The target is the S4 RNA-binding domain of tyrosine–tRNA ligase from Gluconobacter oxydans.

Target sequence: LPAFRVFQEAGLAASGGEARRLIRGGGGRVNDVVVSDENQTFTLDDLRDGVLKVSYGKKKHILLRPV

Starting antibody Fv, with each chain numbered sequentially: VH: QVQLPESGPRLVKPSETLSLTCSVSGESISNGFYAWTWIRQHPGKGLEWIGNIDYKGTTKYSPSLKTRLTISIDTSKNQFYLRLNSATAADTAVYYCARQVNYELEIGFIIRYIDVWGQGTTVTVSS VL: DIVMTQSPLSLPVTPGEPASISCRSSQSLLQSGGKSNLDWYLQKPGQSPQLLIYLVSFRASGVPDRFSGSGSGTYFTLKISRVEAEDVGVYYCMQGTKSPFTFGQGTKVEIK

In silico complex, binder last:
């Protein structure tokens, strides 16, 4: 599950292209750590308290969890 | 790149069990953001979702097949399986395994779509 | 079960012209947050299905922008702005909202 897809699906970017640019520009975080590779993948090892926190800037975040 | 080859007997006799294996390569089947899915396509017909399983072993089954159907997972072998008991000619189809993106986005909304398909394997149920 | 109904079931096309396929669900696919698990798959002749559009309108990796999806609730549309010969095959919509997950019957697109 690549980072650019997660940011787009979470509604933090309007398109895949916008999501890729957001990530390359350092505007996105996962678990409060900047993501610089838009193709970075996430697994269960990335969960904190059962969730993955995906952020844009200081104000927007979305929590994702395995179903 | 993720690949999902299907394998198993191509000919099954009526009343016997149809058994297939999906071998996942290119990633771990234990990834909790996916459900591992079986889909079939009868000759000249459309697609039919059969069921899926997640890394914890939780299954969902099509109600029309539920009484004969078992889907299982072996995370140490990176494989998941289809067993369909009491096969009949109506079970003749191409069987696909597939990877289904499956995660909750905020409470109350599930993101769900199939992003990778296997090549398919034809199973014929005949005397 | 949610029944997915596609129209048309057969769509002969001329390359360079637009095409449109509709998909109707027997129940609303709208979830909280305003999103719907409605996808489009293309099965080219002799191949496995491949993801084309997901979540109503998101193009899968490598899918040209001549493909677009739209819709809400119970009615959804896939459009091809200018059909190319490589676009032939059977198109399926699928809902992922309520188990059992279900496909439309398929729309066969072919060059006339």
């Amino acid at each position: 599950l690549p980072a650019f897809r997660v940011f787009q699906e979470a509604g933090l970017a309007a398109s895949g292209g916008e999501a890729r640019r957001l990530i390359r520009g350092g505007g996105g975080r996962v678990n409060d750590v900047v993501v610089s590779d838009e193709n970075q993948t996430f697994t269960l090892d990335d969960l904190r308290d059962g969730v993955l926190k995906v952020s844009y800037g200081k104000k927007k975040h979305i929590l994702l969890r395995p179903v | 790149q993720v690949q999902l080859p299907e394998s198993g007997p191509r000919l099954v006799k009526p009343s016997e069990t149809l058994s297939l294996t999906c071998s996942v390569s290119g990633e771990s089947i234990s990834n909790g953001f996916y459900a591992w899915t079986w889909i079939r396509q009868h000759p000249g017909k459309g697609l039919e979702w059969i069921g899926n399983i997640d890394y914890k072993g939780t299954t969902k089954y099509s109600p029309s097949l539920k009484t004969r159907l078992t889907i299982s997972i072996d995370t140490s072998k990176n494989q998941f399986y289809l067993r369909l008991n009491s096969a009949t000619a109506a079970d003749t189809a191409v069987y696909y395994c597939a990877r289904q993106v499956n995660y909750e986005l905020e409470i109350g909304f599930i993101i769900r779509y199939i992003d990778v398909w296997g090549q398919g394997t034809t199973v014929t149920v005949s005397s | 079960d949610i029944v997915m109904t596609q129209s048309p079931l057969s769509l002969p096309v001329t390359p360079g012209e637009p095409a449109s396929i509709s998909c109707r669900s027997s129940q609303s696919l709208l979830q909280s947050g305003g999103k719907s698990n409605l996808d489009w798959y293309l099965q080219k002749p002799g191949q496995s299905p491949q993801l084309l559009i997901y979540l109503v309108s998101f193009r899968a990796s490598g899918v040209p922008d001549r493909f677009s999806g739209s819709g809400s609730g119970t009615y959804f549309t896939l459009k091809i702005s200018r059909v190319e010969a490589e676009d032939v095959g059977v198109y399926y919509c699928m809902q992922g909202t309520k188990s059992p997950f279900t496909f439309g019957q398929g729309t066969k697109v072919e060059i006339k």

Every structure here, and every gain, loss or tie in binding, is a computational estimate rather than a measurement.

The first trial makes L:Y54→F (L: marks the light chain, H: the heavy chain, and unprefixed residues belong to the target). The variant is predicted to bind more tightly than the starting design and becomes the current lead. This framework tyrosine packs against the helical residue E9 and hydrogen-bonds to it. Phenylalanine gives up the bond but packs against both E9 and R5. Nearby, H:D115 loses its salt bridge to R5 and L:F58 its contact with E9. A plain ring against these long side chains seems to be worth more than the polar contacts surrendered.

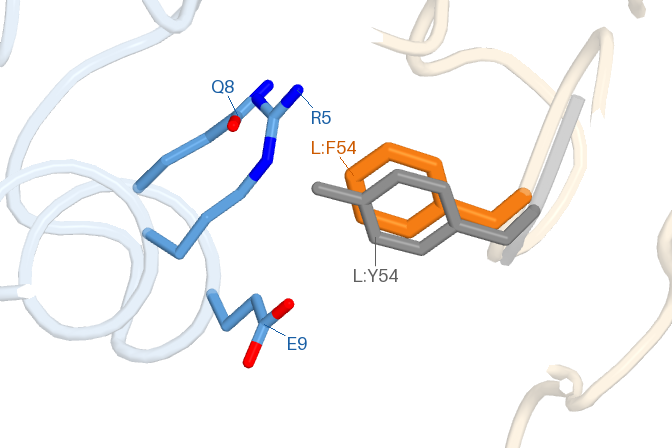
L:Y54→F beside R5, Q8 and E9, with the old side chain gray, the new one orange and target residues blue. The close-ups each come from a single predicted structure, whose polar contacts are dashed; the text counts only contacts that most of the models share.

The second trial pairs H:Y103→K with H:Y113→H and is predicted to lower affinity sharply. In the current lead, both CDR-H3 tyrosines hydrogen-bond to E9, while H:Y103 also packs against L1 and L64. The variant yields no reliable model of the complex, so its contacts are unknown and neither mutation can be singled out.

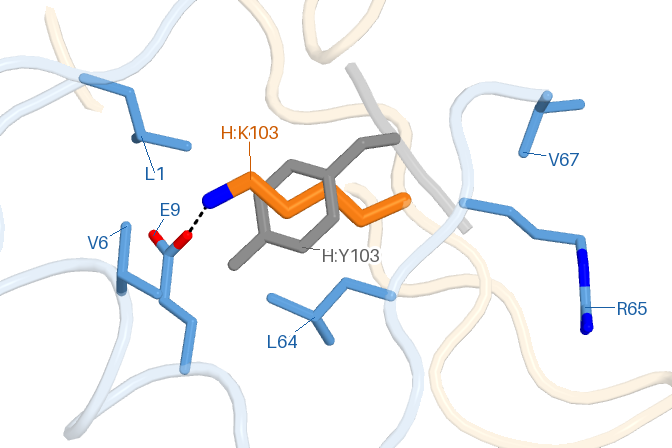
H:Y103→K with L1, E9 and L64.

With H:L105→W, the interface is likely to be far poorer than that of the current lead. This CDR-H3 leucine rests against A10, I62 and L64, a nonpolar patch between helix and strand. With tryptophan, the antibody cannot be placed on the target with confidence, which suggests that the patch has too little room for an indole.

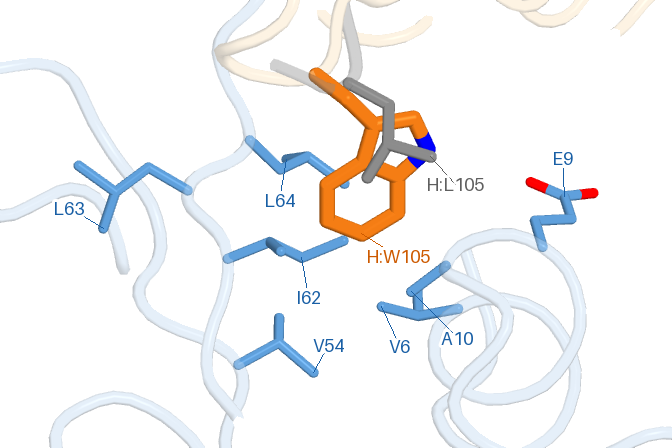
H:L105→W with A10, I62 and L64.

Following H:F33→Q and H:Y55→L together, predicted affinity falls steeply. H:F33 in CDR-H1 touches L1, F42, T43 and P66, and H:Y55 in CDR-H2 lies against L44. No dependable binding mode emerges for the variant. Removing two rings from this largely hydrophobic surface is a plausible cause, though their shares cannot be separated.

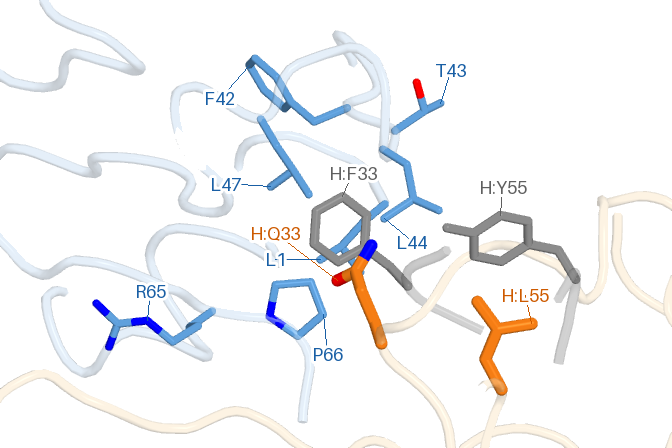
H:F33→Q and H:Y55→L with L1, F42, T43, L44 and P66.

The computed effect of H:G32→D on binding is strongly unfavorable. The CDR-H1 glycine only grazes L44 and P66, whereas aspartate packs against both. H:N102 also gains contact with V67, while H:F33 loses T43. The added packing probably fails to repay the cost of pressing a carboxylate against nonpolar groups, and the loop may also need glycine's flexibility.

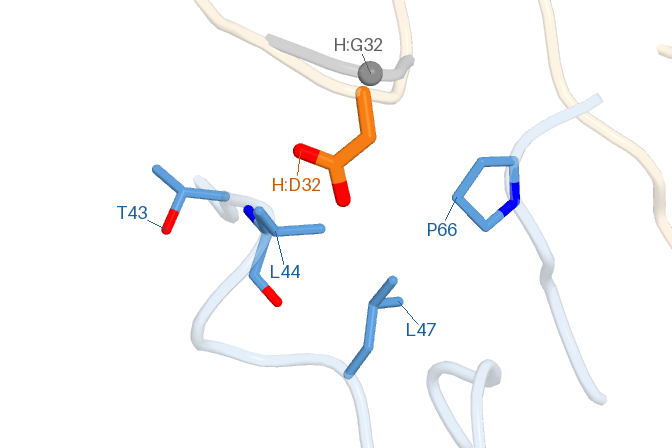
H:G32→D with T43, L44 and P66.

The L:K98→H variant is expected to bind about as well as the current lead and is not carried forward. Neither side chain at this CDR-L3 position makes lasting contact with the target, so there is little to gain or lose.

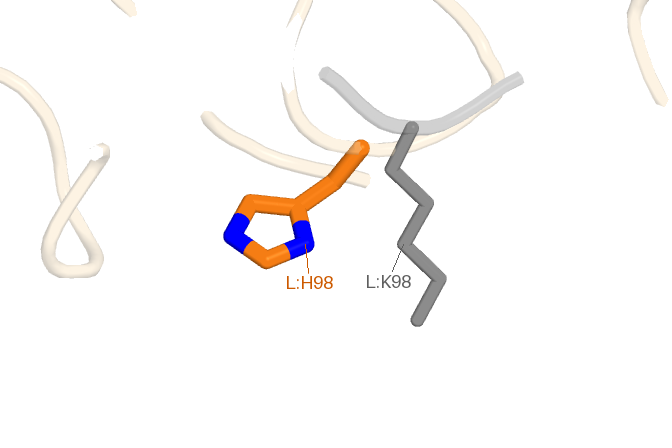
L:K98→H, with no target residue near enough to be drawn.

The next trial combines H:K56→R with H:F109→D and is predicted to enhance affinity greatly. Both mutations join the current lead. In CDR-H2, lysine only brushes V67, while arginine, with its longer reach and additional donors, hydrogen-bonds to that residue's backbone. Position H:109 in CDR-H3 has no stable target contact before or after. Elsewhere, H:F33 adds packing on L64, H:N102 packs against V67, and H:E106 gains a hydrogen bond to the L63 backbone. The arginine offers the most visible explanation, but the aspartate could act through the loop's shape, and neither is tested alone.

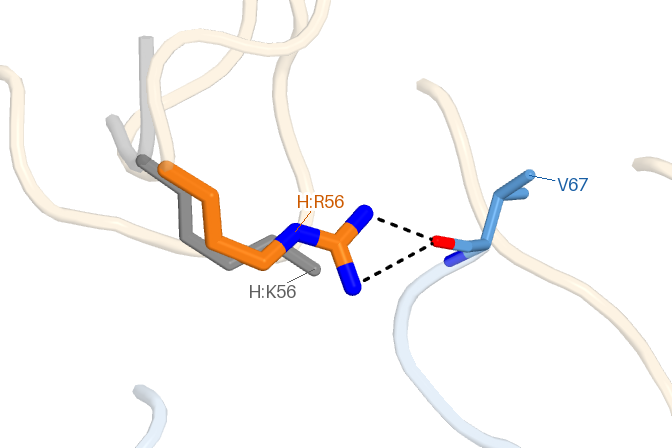
H:K56→R beside V67.

After H:F33→L and H:Y113→F, the interface is expected to be much worse than that of the current lead. The first mutation removes a ring that now touches L1, F42, T43, L64 and P66; the second removes a hydroxyl that bonds to E9. The modelled complex is too uncertain to show what replaces these contacts. Each position has now appeared in two damaging pairs, which hints at its importance without isolating it.

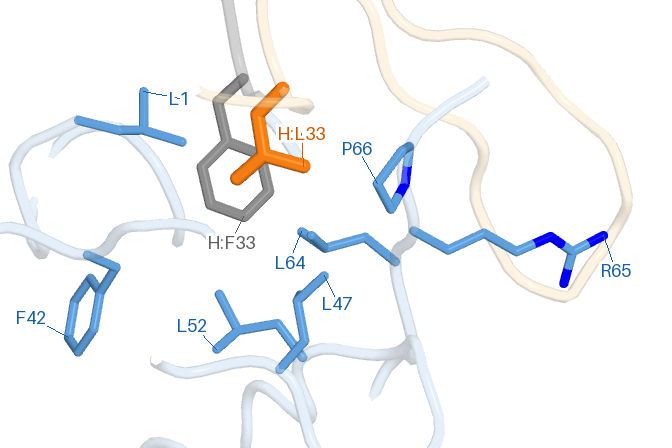
H:F33→L with L1, F42, L64 and P66.

Predicted affinity drops markedly when H:N31→L accompanies L:F58→W. The CDR-H1 asparagine hydrogen-bonds to the F42 backbone and packs against T43. Leucine keeps the packing but loses that bond, and its main chain bonds to that of L44 instead. H:F33 trades F42 and L64 for L44 and L47, H:Y34 stops packing on L1, and H:N102 gains a bond to the V67 backbone. In CDR-L2, tryptophan retains the contact with Q8 and adds E9. The pattern suggests that CDR-H1 slips into a poorer position, although either mutation could contribute.

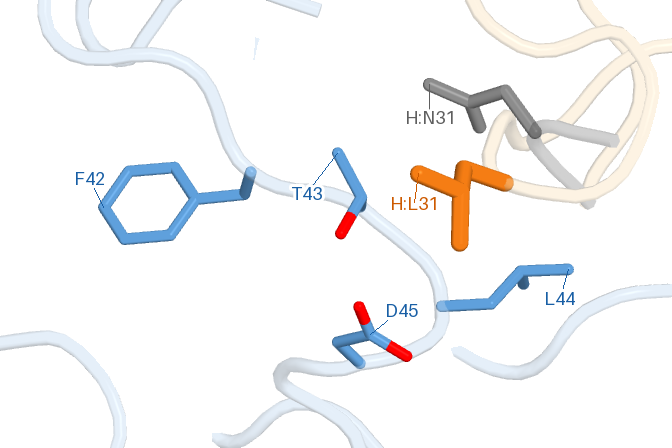
H:N31→L with F42, T43 and L44.

H:Y103→R has a large adverse effect on computed binding. Arginine still packs against L1 and L64, and it replaces the tyrosine's hydrogen bond to E9 with a salt bridge and packing. However, H:N31 and H:Y34 lose their bonds to the target backbone, and H:Y34 its packing on L1, while L:F58 picks up A14. A complementary charge apparently cannot replace a rigid ring that may help hold the neighboring contacts in place.

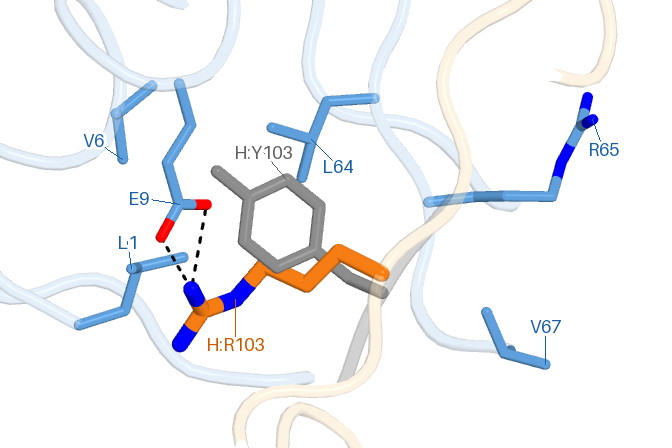
H:Y103→R with L1, E9 and L64.

The H:Y34→D variant is predicted to bind less tightly than the current lead. This CDR-H1 tyrosine packs against L1 and hydrogen-bonds to its backbone. Aspartate, presumably too short, holds no contact with the target, and the bond from H:N31 to F42 disappears as well.

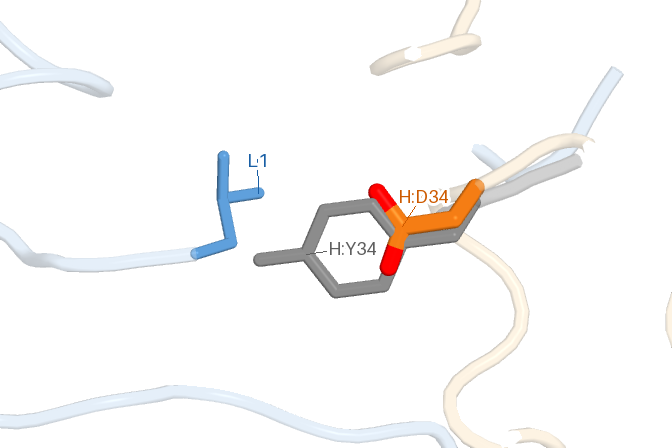
H:Y34→D beside L1.

L:S61→G is predicted to preserve affinity, and the current lead is unchanged. The CDR-L2 serine hydrogen-bonds to R5, which glycine scarcely reaches. The bond seems to be worth little, perhaps because water can satisfy the arginine equally well.

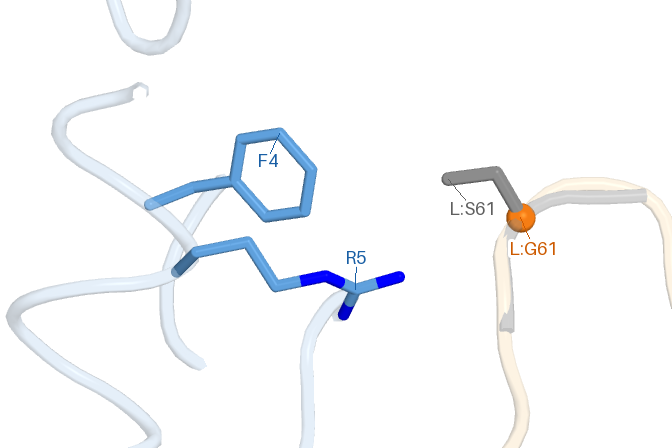
L:S61→G with F4 and R5.

With H:I107→T, the interface is likely to be better than that of the current lead, and the mutation is carried forward. The CDR-H3 isoleucine has no persistent target contact, and threonine only skims I62. So faint a contact does not explain the gain, though a smaller, more polar side chain may suit an exposed part of the loop.

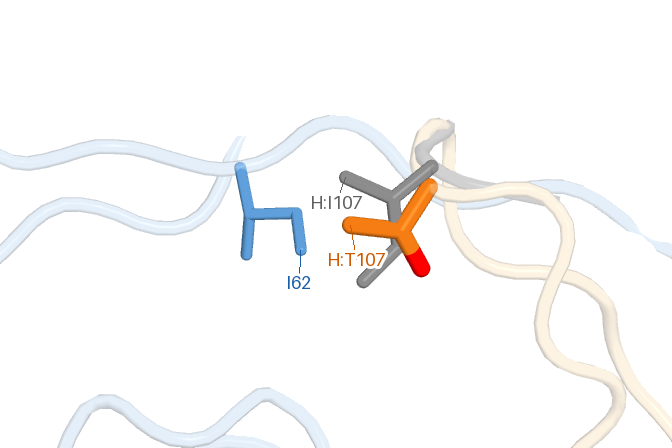
H:I107→T beside I62.

Following H:E104→Q, predicted affinity is maintained, and the current lead keeps its glutamate. That CDR-H3 residue forms both a salt bridge and a main-chain hydrogen bond with R65, on a target strand. Glutamine retains only the main-chain bond, and H:N102 loses its packing on V67. The charge pair appears dispensable while the backbone pairing holds.

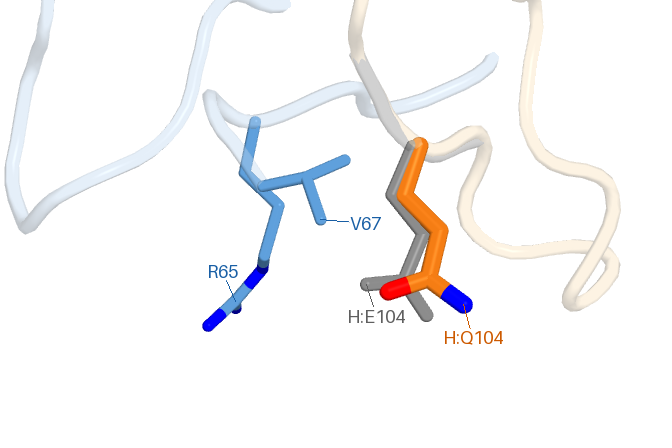
H:E104→Q with R65 and V67.

The computed effect of H:S30→Y is neutral, so it is not adopted. Serine in CDR-H1 makes only glancing contact with L44, whereas tyrosine packs against it. Meanwhile, H:N31 loses its bond to F42 and H:F33 its contact with P66, so gain and losses may cancel.

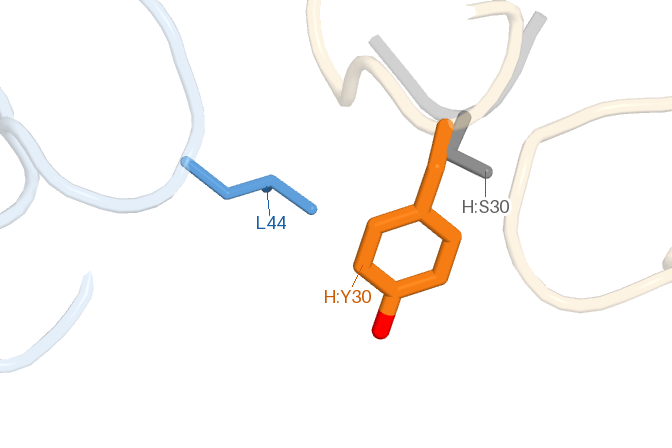
H:S30→Y beside L44.

The L:F58→Y variant is expected to bind much as the current lead does, and it too is set aside. Both rings pack against Q8, and the added hydroxyl finds no partner on the target.

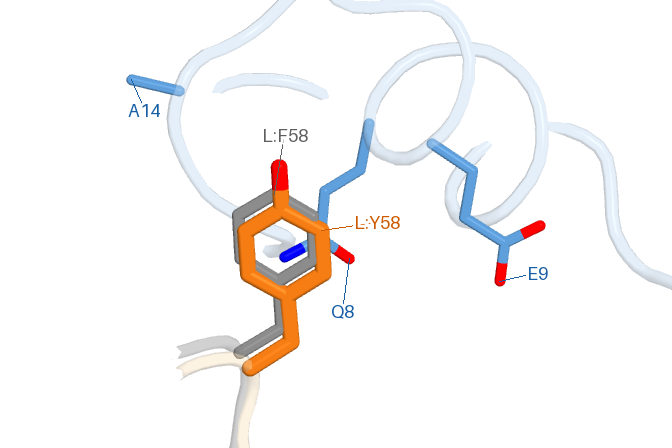
L:F58→Y with Q8, E9 and A14.

H:Y103→F is predicted to weaken binding severely. Phenylalanine keeps the packing on L1 and L64 and lies against E9, but cannot hydrogen-bond to it. Taken with the arginine variant, this suggests that the position needs both the ring and its hydroxyl. The same substitution is favorable at L:54, also beside E9, so hydrogen bonds to a single target residue can differ greatly in predicted value.

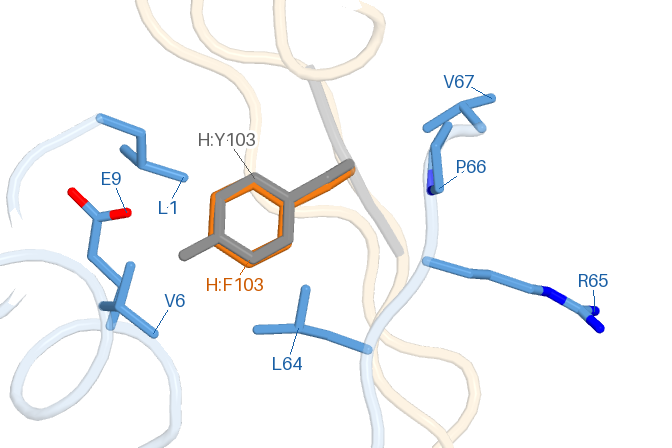
H:Y103→F with L1, E9 and L64.

The best design overall carries L:Y54→F, H:K56→R, H:F109→D and H:I107→T. It is predicted to bind far better than the starting antibody, and its interface is modelled with confidence.

Final sequence: VH: QVQLPESGPRLVKPSETLSLTCSVSGESISNGFYAWTWIRQHPGKGLEWIGNIDYRGTTKYSPSLKTRLTISIDTSKNQFYLRLNSATAADTAVYYCARQVNYELETGDIIRYIDVWGQGTTVTVSS VL: DIVMTQSPLSLPVTPGEPASISCRSSQSLLQSGGKSNLDWYLQKPGQSPQLLIFLVSFRASGVPDRFSGSGSGTYFTLKISRVEAEDVGVYYCMQGTKSPFTFGQGTKVEIK

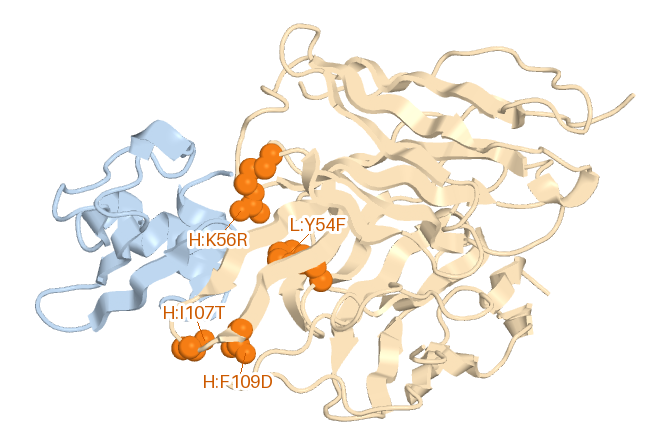
The final complex, with the target pale blue, the binder pale orange and the side chains that differ from the start as orange spheres.

For this target, the predictions favor an interface centered on CDR-H3. H:Y103 supplies a ring for L1 and L64 and a hydroxyl for E9, and H:L105 supplies a modest aliphatic side chain for A10, I62 and L64. The main chains of H:E104 and H:E106 pair with R65 and L63. Alongside, the predictions favor glycine at H:32, tyrosine at H:34 to reach L1, and phenylalanine at L:54 against R5 and E9. Threonine is preferred to isoleucine at H:107, for reasons the contacts leave open.

Evidence from paired mutations is less specific, but it supports arginine at H:56 for the V67 backbone, together with aspartate at H:109. It also argues for keeping asparagine at H:31, aromatic rings at H:33 and H:55, and tyrosine at H:113 for E9. The changes to avoid are a bulky ring at H:105, a carboxylate against L44 and P66, a short acidic side chain at H:34, and the loss of either ring or hydroxyl at H:103. There is more latitude at H:30, H:104, L:58, L:61 and L:98, where the single mutations tried leave predicted binding about the same.